Biochemist: The target is a SnoaL-like domain-containing protein from Mycosphaerellaceae, possibly just one domain of it, and the binder is a 92-residue minibinder.

Target: MLPSPSDSNASCDSGISSPNDSLSEADIAKQLEQSIYDDVEAVNKRNFGRDGPLYRRKASYWIAEVTAGLASKTLTCDEFVQAVKARTAANPGYRLRAIDFTTTVDTKNGRAEIFANMEVSGGWDGVVVPNVTLCEYHRIDGKWYHVAHRSMPGMDPNMLR

Starting binder: LTPEEEARIEELADELRALMKELNHLILRYPRQVRERGGSREAIAQIMEVMGKALDILNQIKATPGPDIPDLESWIQQVEDLMAETREDMAQ

The two are predicted to dock like this:
């Protein structure tokens, strides 16, 4: 119940149904999607420092899997950031752009995932190359952590436009 | 292109778009499945089936009379290369 103007010490909300105190799935999805935009911006600005966005909110068991077809190589967060840093150093024009997301949030089980369609430019003679990324998240002690990153050169679902 | 041919290509393109999205999801999830379940011939078979359907649609588009579609041959080659690589993995 919302207190009246003359009731500065009223109990919480007895006259109105209380909302659940957790963020909605849509709010969680927006938060996680924003973290991907922040990661993309960090790469594009060459912000690879350990106190920067690319190391923020990673689970201790975080992994990246870099795939070519079905084969993959597993990297730690630091190995992955160093690999991206090396790629941008080798390709000074390298840039990422997030195109769209498909986001699933399971608040009951504390799991989320985002499929991101990305574009990579500046790697090869001005060619824009699609990239598909899957990011997985766990809720740990009430906070959402990135736990897995997989990407590959994408088969662009819009290739016949 | 005739209006009928344009409509057919649009229908094929829509179906291809859905298959490519499904394929991307299957491939990106596969390494986790290998780690957690030790691999699965069923998952590889599903991936191969979706790739086969996508290739069939691309070949139907190629066979449709009309002007050349830029990058069509490159897309066919990409699917064929991925299928060949997946077959090599299955031979393990």
């Amino acid at each position: 119940m919302l207190p009246s103007p003359s009731d500065s010490n009223a109990s919480c909300d007895s006259g109105i149904s209380s909302p659940n105190d957790s963020l909605s799935e849509a709010d969680i999805a927006k938060q996680l999607e924003q973290s991907i935009y922040d990661d993309v911006e960090a790469v594009n600005k060459r912000n690879f420092g350990r106190d920067g966005p690319l190391y923020r909110r990673k689970a201790s068991y975080w992994i990246a899997e870099v795939t070519a077809g079905l084969a993959s190589k597993t990297l730690t967060c630091d190995e992955f950031v160093q690999a991206v840093k090396a790629r941008t150093a080798a390709n000074p024009g390298y840039r990422l752009r997030a195109i769209d997301f498909t986001t699933t949030v399971d608040t009951k089980n504390g799991r989320a995932e985002i499929f991101a369609n990305m574009e990579v430019s500046g790697g090869w003679d001005g060619v824009v190359v699609p990239n598909v990324t899957l990011c997985e998240y766990h809720r740990i002690d009430g906070k959402w952590y990135h736990v897995a990153h997989r990407s590959m050169p994408g088969m662009d679902p819009n290739m016949l436009r | 292109l005739t209006p009928e041919e344009e409509a057919r290509i649009e229908e094929l393109a829509d179906e291809l778009r859905a298959l490519m999205k499904e394929l991307n999801h299957l491939i990106l999830r596969y390494p986790r499945q290998v780690r957690e379940r030790g691999g699965s011939r069923e998952a590889i078979a599903q991936i191969m089936e979706v790739m086969g359907k996508a290739l069939d649609i691309l070949n139907q588009i190629k066979a449709t009379p009309g002007p050349d579609i830029p990058d069509l041959e490159s897309w066919i080659q990409q699917v064929e290369d991925l299928m060949a690589e997946t077959r090599e993995d299955m031979a393990q």

What is the site like?

Structural biologist: It consists mostly of strands and neighbouring loops, with hydrophobic, polar and charged side chains. All structures and outcomes here are computed, with no measured affinities behind them. Each candidate is compared with the parent sequence, the best design so far.

Biochemist: The first candidate makes N24I and L28V in the binder's helix 1.

Structural biologist: The starting binder has no reliable pose, so neither Asn24 nor Leu28 has known contacts. Predicted affinity falls. The candidate is equally hard to place, leaving no structural explanation.

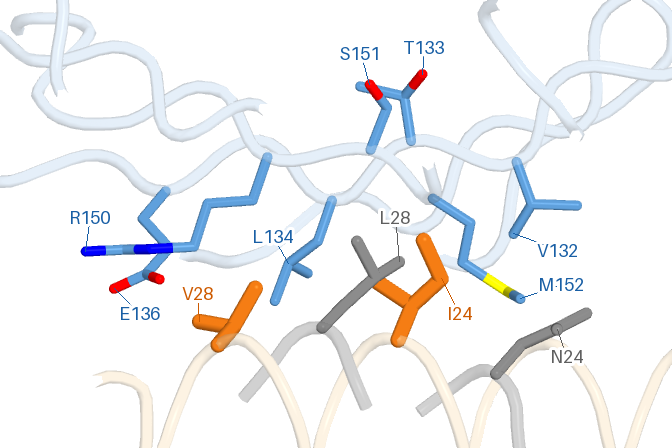
L28V and N24I near target Val132, Leu134 and Met152, with old side chains gray, new ones orange and target residues blue. Here and below, any dashes link polar atoms that lie close in one sampled model; the discussion ignores those that don't recur across predictions.

Biochemist: What about N24E, with P70E in helix 3?

Structural biologist: Again the old residues have no assignable contacts. Predicted affinity rises sharply, and this becomes the parent sequence. Glu24 rests against target Val132, Met152 and Met155 and hydrogen-bonds to the Met155 backbone, while Glu70 makes no lasting contact. Glutamate's reach may anchor helix 1, though removing proline could also help helix 3.

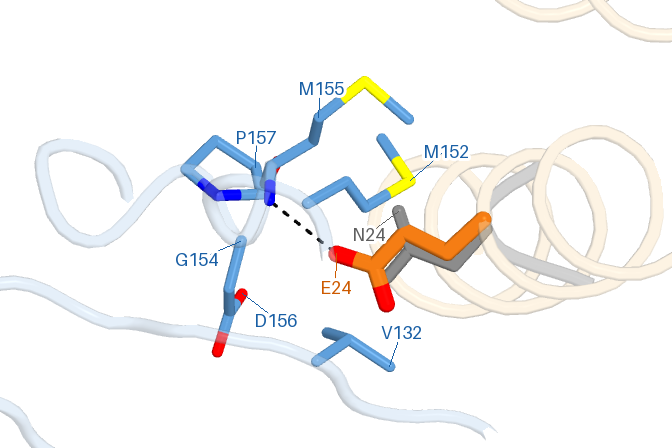
N24E with target Val132, Met152 and Met155.

Biochemist: Next come A13K and, in helix 2, A54Y.

Structural biologist: Ala13 touches target Leu160; Ala54 has no steady partner. The predicted effect is negative. The new residues keep that pattern, but binder Lys21 loses its hydrogen bond to target Asn117, and binder Trp75 leaves target Met155. The cost may be indirect.

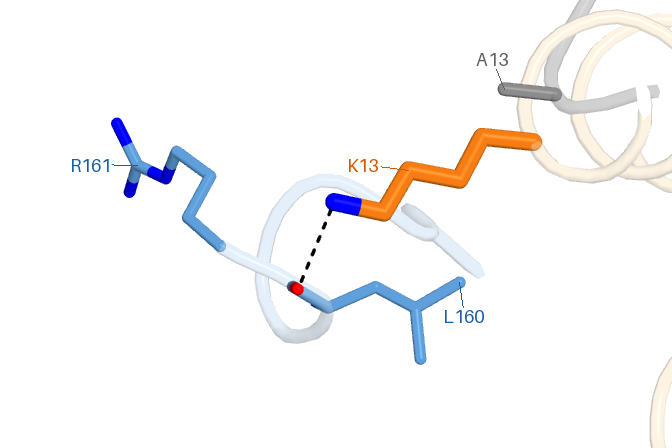
A13K with target Leu160 and Arg161.

Biochemist: And P31K with Q77E?

Structural biologist: Pro31 lies against target Glu65 and Arg150, while Gln77 has no regular contact. Predicted affinity falls steeply. Lys31 only grazes target Glu65 and Thr67, Glu77 finds no partner, and binder Tyr30 loses target Leu70. The end of helix 1 seems to loosen, though either edit could be responsible.

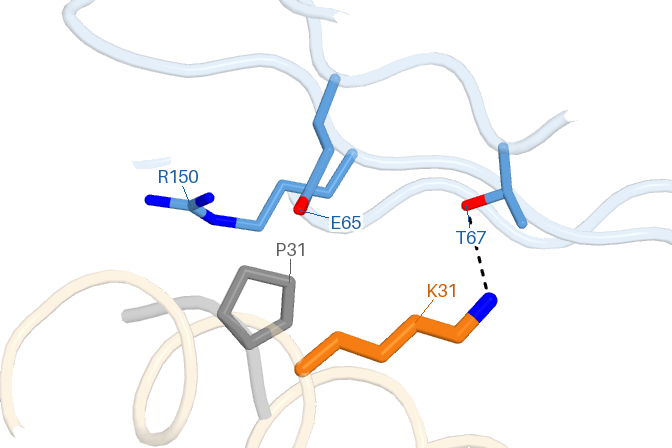
P31K with target Glu65, Thr67 and Arg150.

Biochemist: Suppose two arginines become tyrosines, R17Y and R29Y.

Structural biologist: Arg17 touches target Pro157 and hydrogen-bonds to the Leu160 backbone. Arg29 forms a salt bridge with target Glu113 and leans on Phe115. The predicted effect is strongly negative. Tyr17 meets target Met155 and Pro157, and Tyr29 touches Leu134 and hydrogen-bonds to Glu113. The neutral rings probably cannot make up for the lost salt bridge and backbone bond.

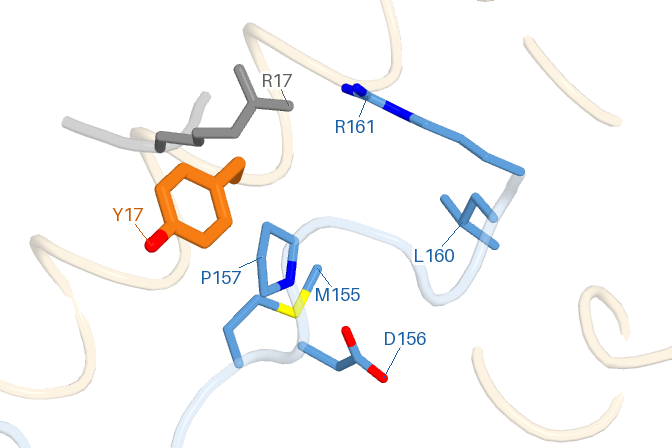
R17Y with target Met155, Pro157 and Leu160.

Biochemist: How do L28Q and W75V fare?

Structural biologist: Leu28 nestles among target Phe115, Val132, Leu134, Arg150, Ser151 and Met152. Trp75 covers target Met155, Asp156, Pro157 and Met159. Predicted affinity falls a long way, and the binder docks differently. Gln28 contacts target Asn117 through packing and a backbone hydrogen bond; Val75 holds nothing. Making one hydrophobic anchor polar and shrinking another plausibly undoes the original fit.

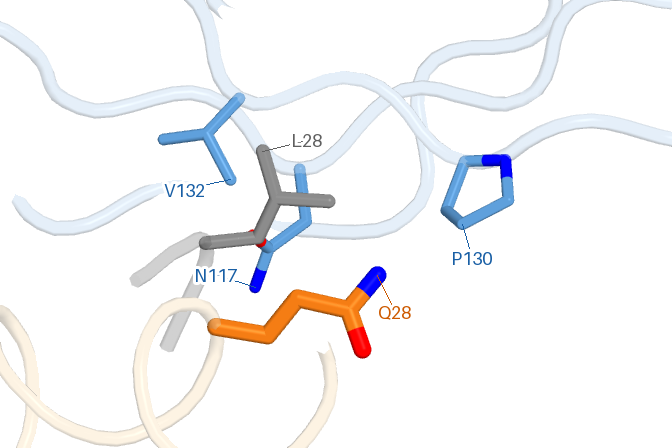
L28Q, overlaid, with target Asn117, Pro130 and Val132.

Biochemist: What happens with H25R and W75F?

Structural biologist: His25 sits against target Phe115, and Trp75 on that same methionine-rich stretch. There is a large fall in predicted affinity, and no dependable pose remains. Arginine may suit Phe115's surroundings less than a compact ring does, but the two edits cannot be separated here.

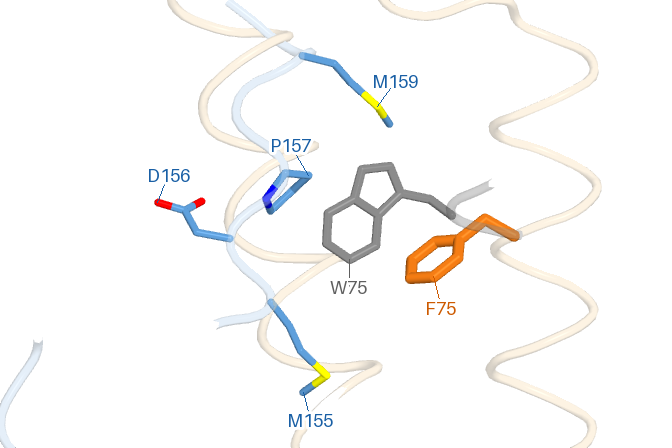
W75F, overlaid, with target Met155, Pro157 and Met159.

Biochemist: Take E24H with D71Q.

Structural biologist: Glu24 has its packing and its bond to the target's Met155 backbone; Asp71 just brushes target Met159. Predicted affinity falls. His24 touches target Val132, Met152 and Gly154, and Gln71 still brushes Met159. The backbone bond is gone, which may explain the loss.

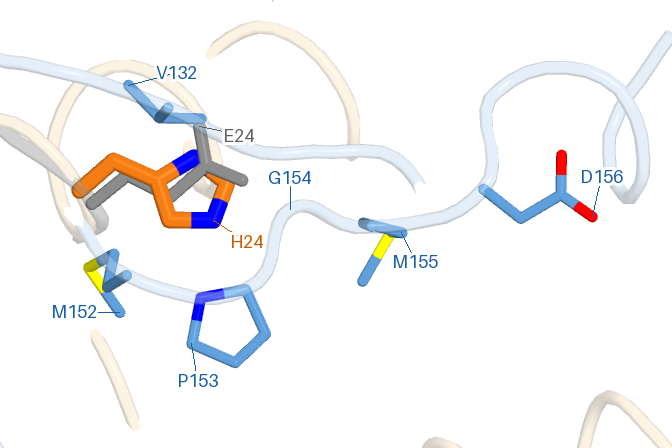
E24H with target Val132, Met152 and Gly154.

Biochemist: And I27L with P31E?

Structural biologist: Ile27 contacts target Leu70 and Met152, and Pro31 contacts target Glu65 and Arg150. The predicted effect is heavily negative, with no trustworthy pose. Glutamate might be repelled by Glu65, or leucine's different branching might spoil the fit.

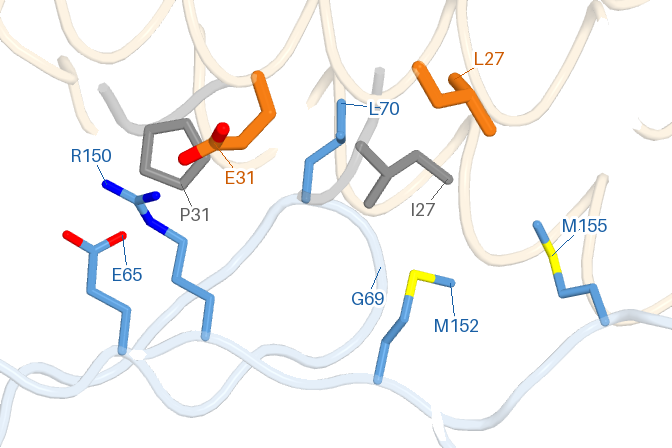
P31E and I27L, overlaid, with target Glu65, Leu70, Arg150 and Met152.

Biochemist: Now L23F and E24A.

Structural biologist: Both old residues touch target Met155, with Glu24 also reaching Val132 and Met152. Predicted affinity falls sharply, and the binder cannot be placed reliably. Alanine lacks glutamate's reach and hydrogen-bonding group, and phenylalanine may add crowding.

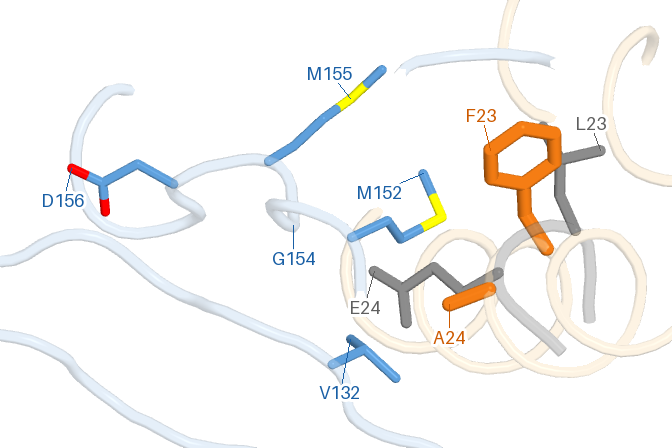
E24A and L23F with target Val132, Met152 and Met155.

Biochemist: What of A13L with L28V?

Structural biologist: Ala13 meets target Leu160, and Leu28 fills the patch around target Val132 and Met152. The predicted effect is large and negative, again without a settled pose. Valine is shorter and less comfortable in a helix, so it may underfill the patch, although Leu13 could contribute.

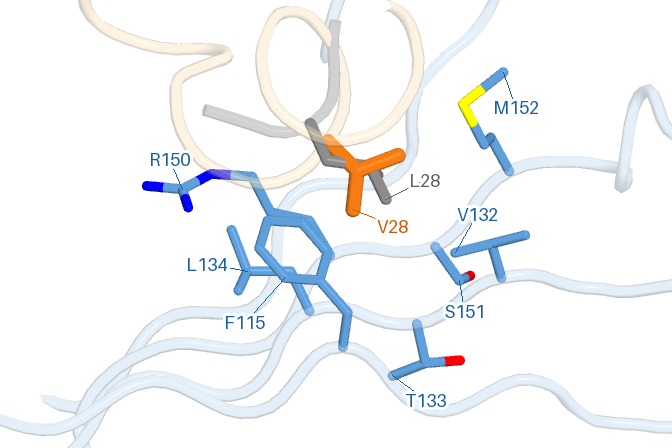
L28V, overlaid, with target Phe115, Val132, Leu134 and Met152.

Biochemist: Consider R17E and P31W.

Structural biologist: Arg17 holds target Pro157 and the Leu160 backbone; Pro31 sits by target Glu65 and Arg150. Predicted affinity falls. Yet Glu17 forms a salt bridge with target Arg161, and Trp31 spreads widely, from target Glu65 and Ser72 to Met152, hydrogen-bonding to the Leu70 backbone. Binder Leu23 loses target Met155 and binder Glu24 loses target Met152, so the gains may come at the expense of central packing.

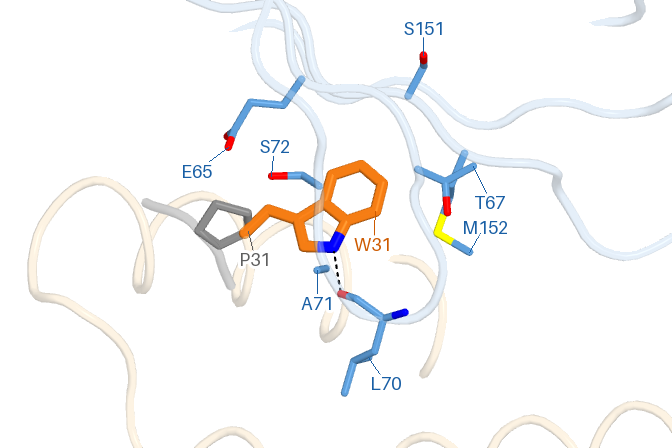
P31W with target Glu65, Leu70, Ser72 and Met152.

Biochemist: And W75F paired with A13M?

Structural biologist: Trp75 covers the target's Met155 to Met159 stretch, and Ala13 touches target Leu160. Predicted affinity is essentially unchanged, so the parent sequence stays. Phe75 lies on target Met155 and Leu160, and Met13 on Pro157. A smaller ring seems tolerable here, casting suspicion on H25R in the earlier pairing, unless Met13 compensates.

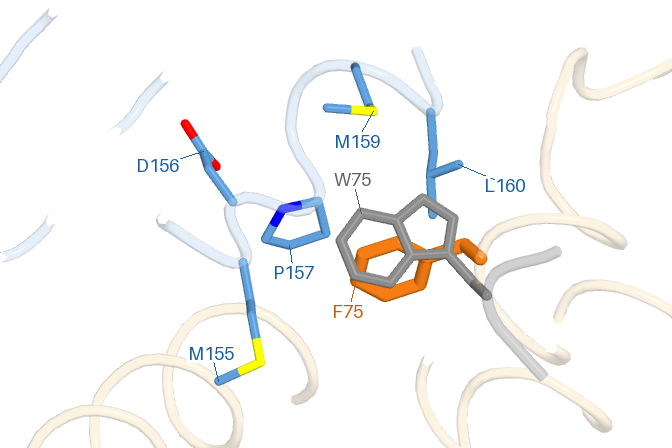
W75F with target Met155, Pro157 and Leu160.

Biochemist: How about I61L in helix 2, with D71L?

Structural biologist: Ile61 touches target Leu160, and Asp71 skims target Met159. Predicted affinity falls markedly, and the pose becomes uncertain. Such modest contacts do not explain so large a loss.

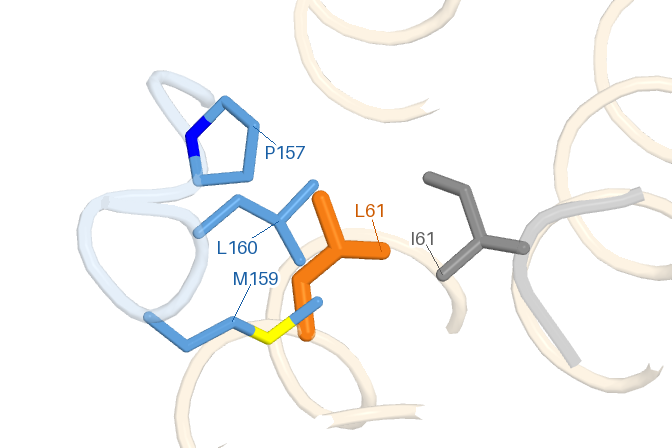
I61L, overlaid, with target Pro157, Met159 and Leu160.

Biochemist: P31K returns, this time with M48E in helix 2.

Structural biologist: Pro31 rests on target Glu65 and Arg150; Met48 has no stable contact. The predicted effect is positive, making this the new parent sequence. The pose shifts: Lys31 lies along target Leu70 and hydrogen-bonds to its backbone and to Ser72, while Glu48 stays unpartnered. Binder Glu24 now bonds to the target's Val132 backbone, and binder His25 to target Asn117. These bonds probably help, but P31K fared badly alongside Q77E, so its value appears to depend on context.

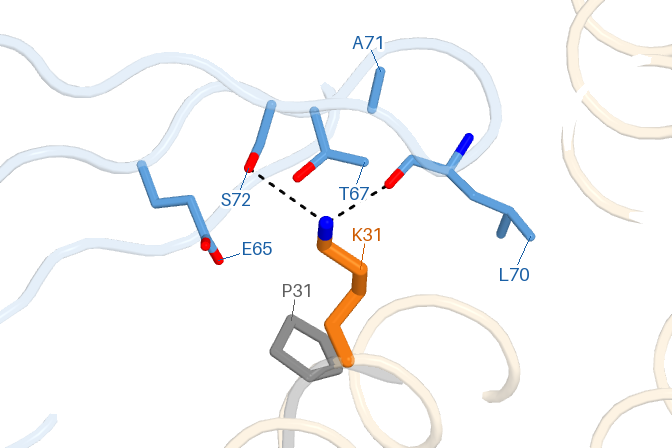
P31K, overlaid, with target Leu70, Ala71 and Ser72.

Biochemist: What do A13K and A54Y do on this parent sequence?

Structural biologist: Neither alanine has a steady contact now. The predicted effect is strongly negative. Lys13 touches target Leu160 and bonds to the Arg161 backbone, and Tyr54 meets target Met155. But the pose shifts, and binder Trp75 trades target Trp124 and Val127 for Asp156 and Met159. The larger residues may pull the binder from a better seat.

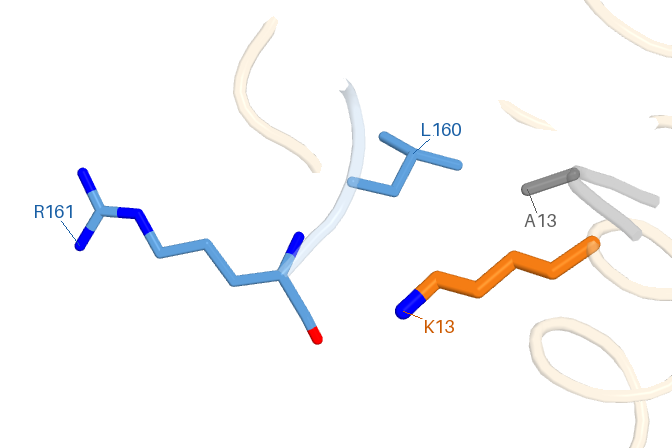
A13K, overlaid, with target Leu160 and Arg161.

Biochemist: And A13K with H25K?

Structural biologist: Ala13 is unengaged, while His25 touches target Phe115 and Val132 and hydrogen-bonds to Asn117. Predicted affinity falls substantially. Lys13 finds no partner, and Lys25 keeps only Phe115. As the pose shifts, binder Glu24 loses its bond to target Val132. Histidine's mix of ring packing and hydrogen bonding seems hard to replace, though A13K is not cleared.

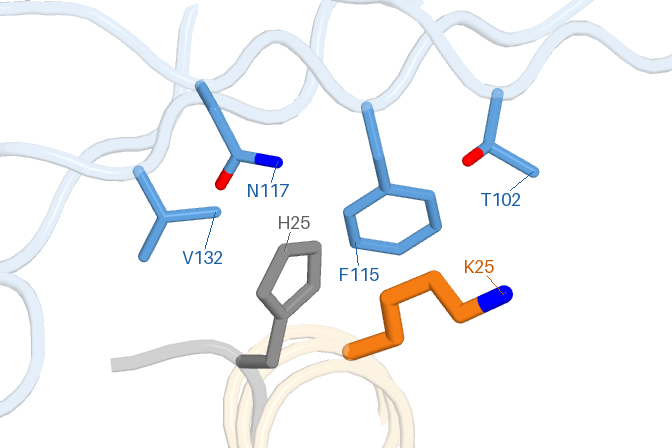
H25K with target Phe115, Asn117 and Val132.

Biochemist: Which design comes out best overall?

Structural biologist: The one carrying N24E, P70E, P31K and M48E. Its predicted affinity is far above the start's, and its interface is modelled with confidence.

Final binder: LTPEEEARIEELADELRALMKELEHLILRYKRQVRERGGSREAIAQIEEVMGKALDILNQIKATPGPDIEDLESWIQQVEDLMAETREDMAQ

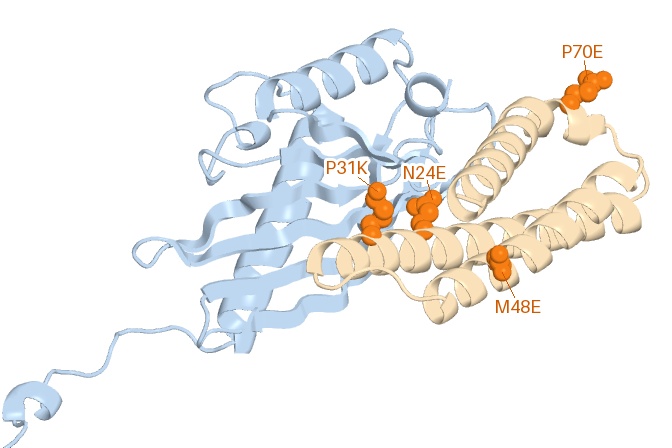
The final complex, with the target pale blue, the binder pale orange and side chains that differ from the start as orange spheres.

Biochemist: So what does this target want from a binder?

Structural biologist: The predictions favor helix 1 lying across the strands, with hydrophobic Leu28 against target Val132 and Met152, and Ile27 against target Leu70 and Met152. They favor Glu24 reaching the target backbone, and His25 between target Phe115 and Asn117. Binder Lys31 bonds to target Leu70 and Ser72 in the final context, while binder Arg32 forms a salt bridge with target Glu113, and binder Arg35 with target Glu65 and Glu136.

Helix 3 supplies aromatic Trp75 against target Trp124, Val127 and Val129. Its Thr86, Asp89 and Met90 gather around target Leu70, though those positions, like 32 and 35, are never varied.

Since edits come in pairs, the cautions are tentative. The predictions argue against shortening Leu28 or making it polar, replacing Glu24, putting long positive side chains at 25, and stripping position 75 of its ring. They also disfavor extra peripheral contacts gained at the cost of the central packing and hydrogen bonds.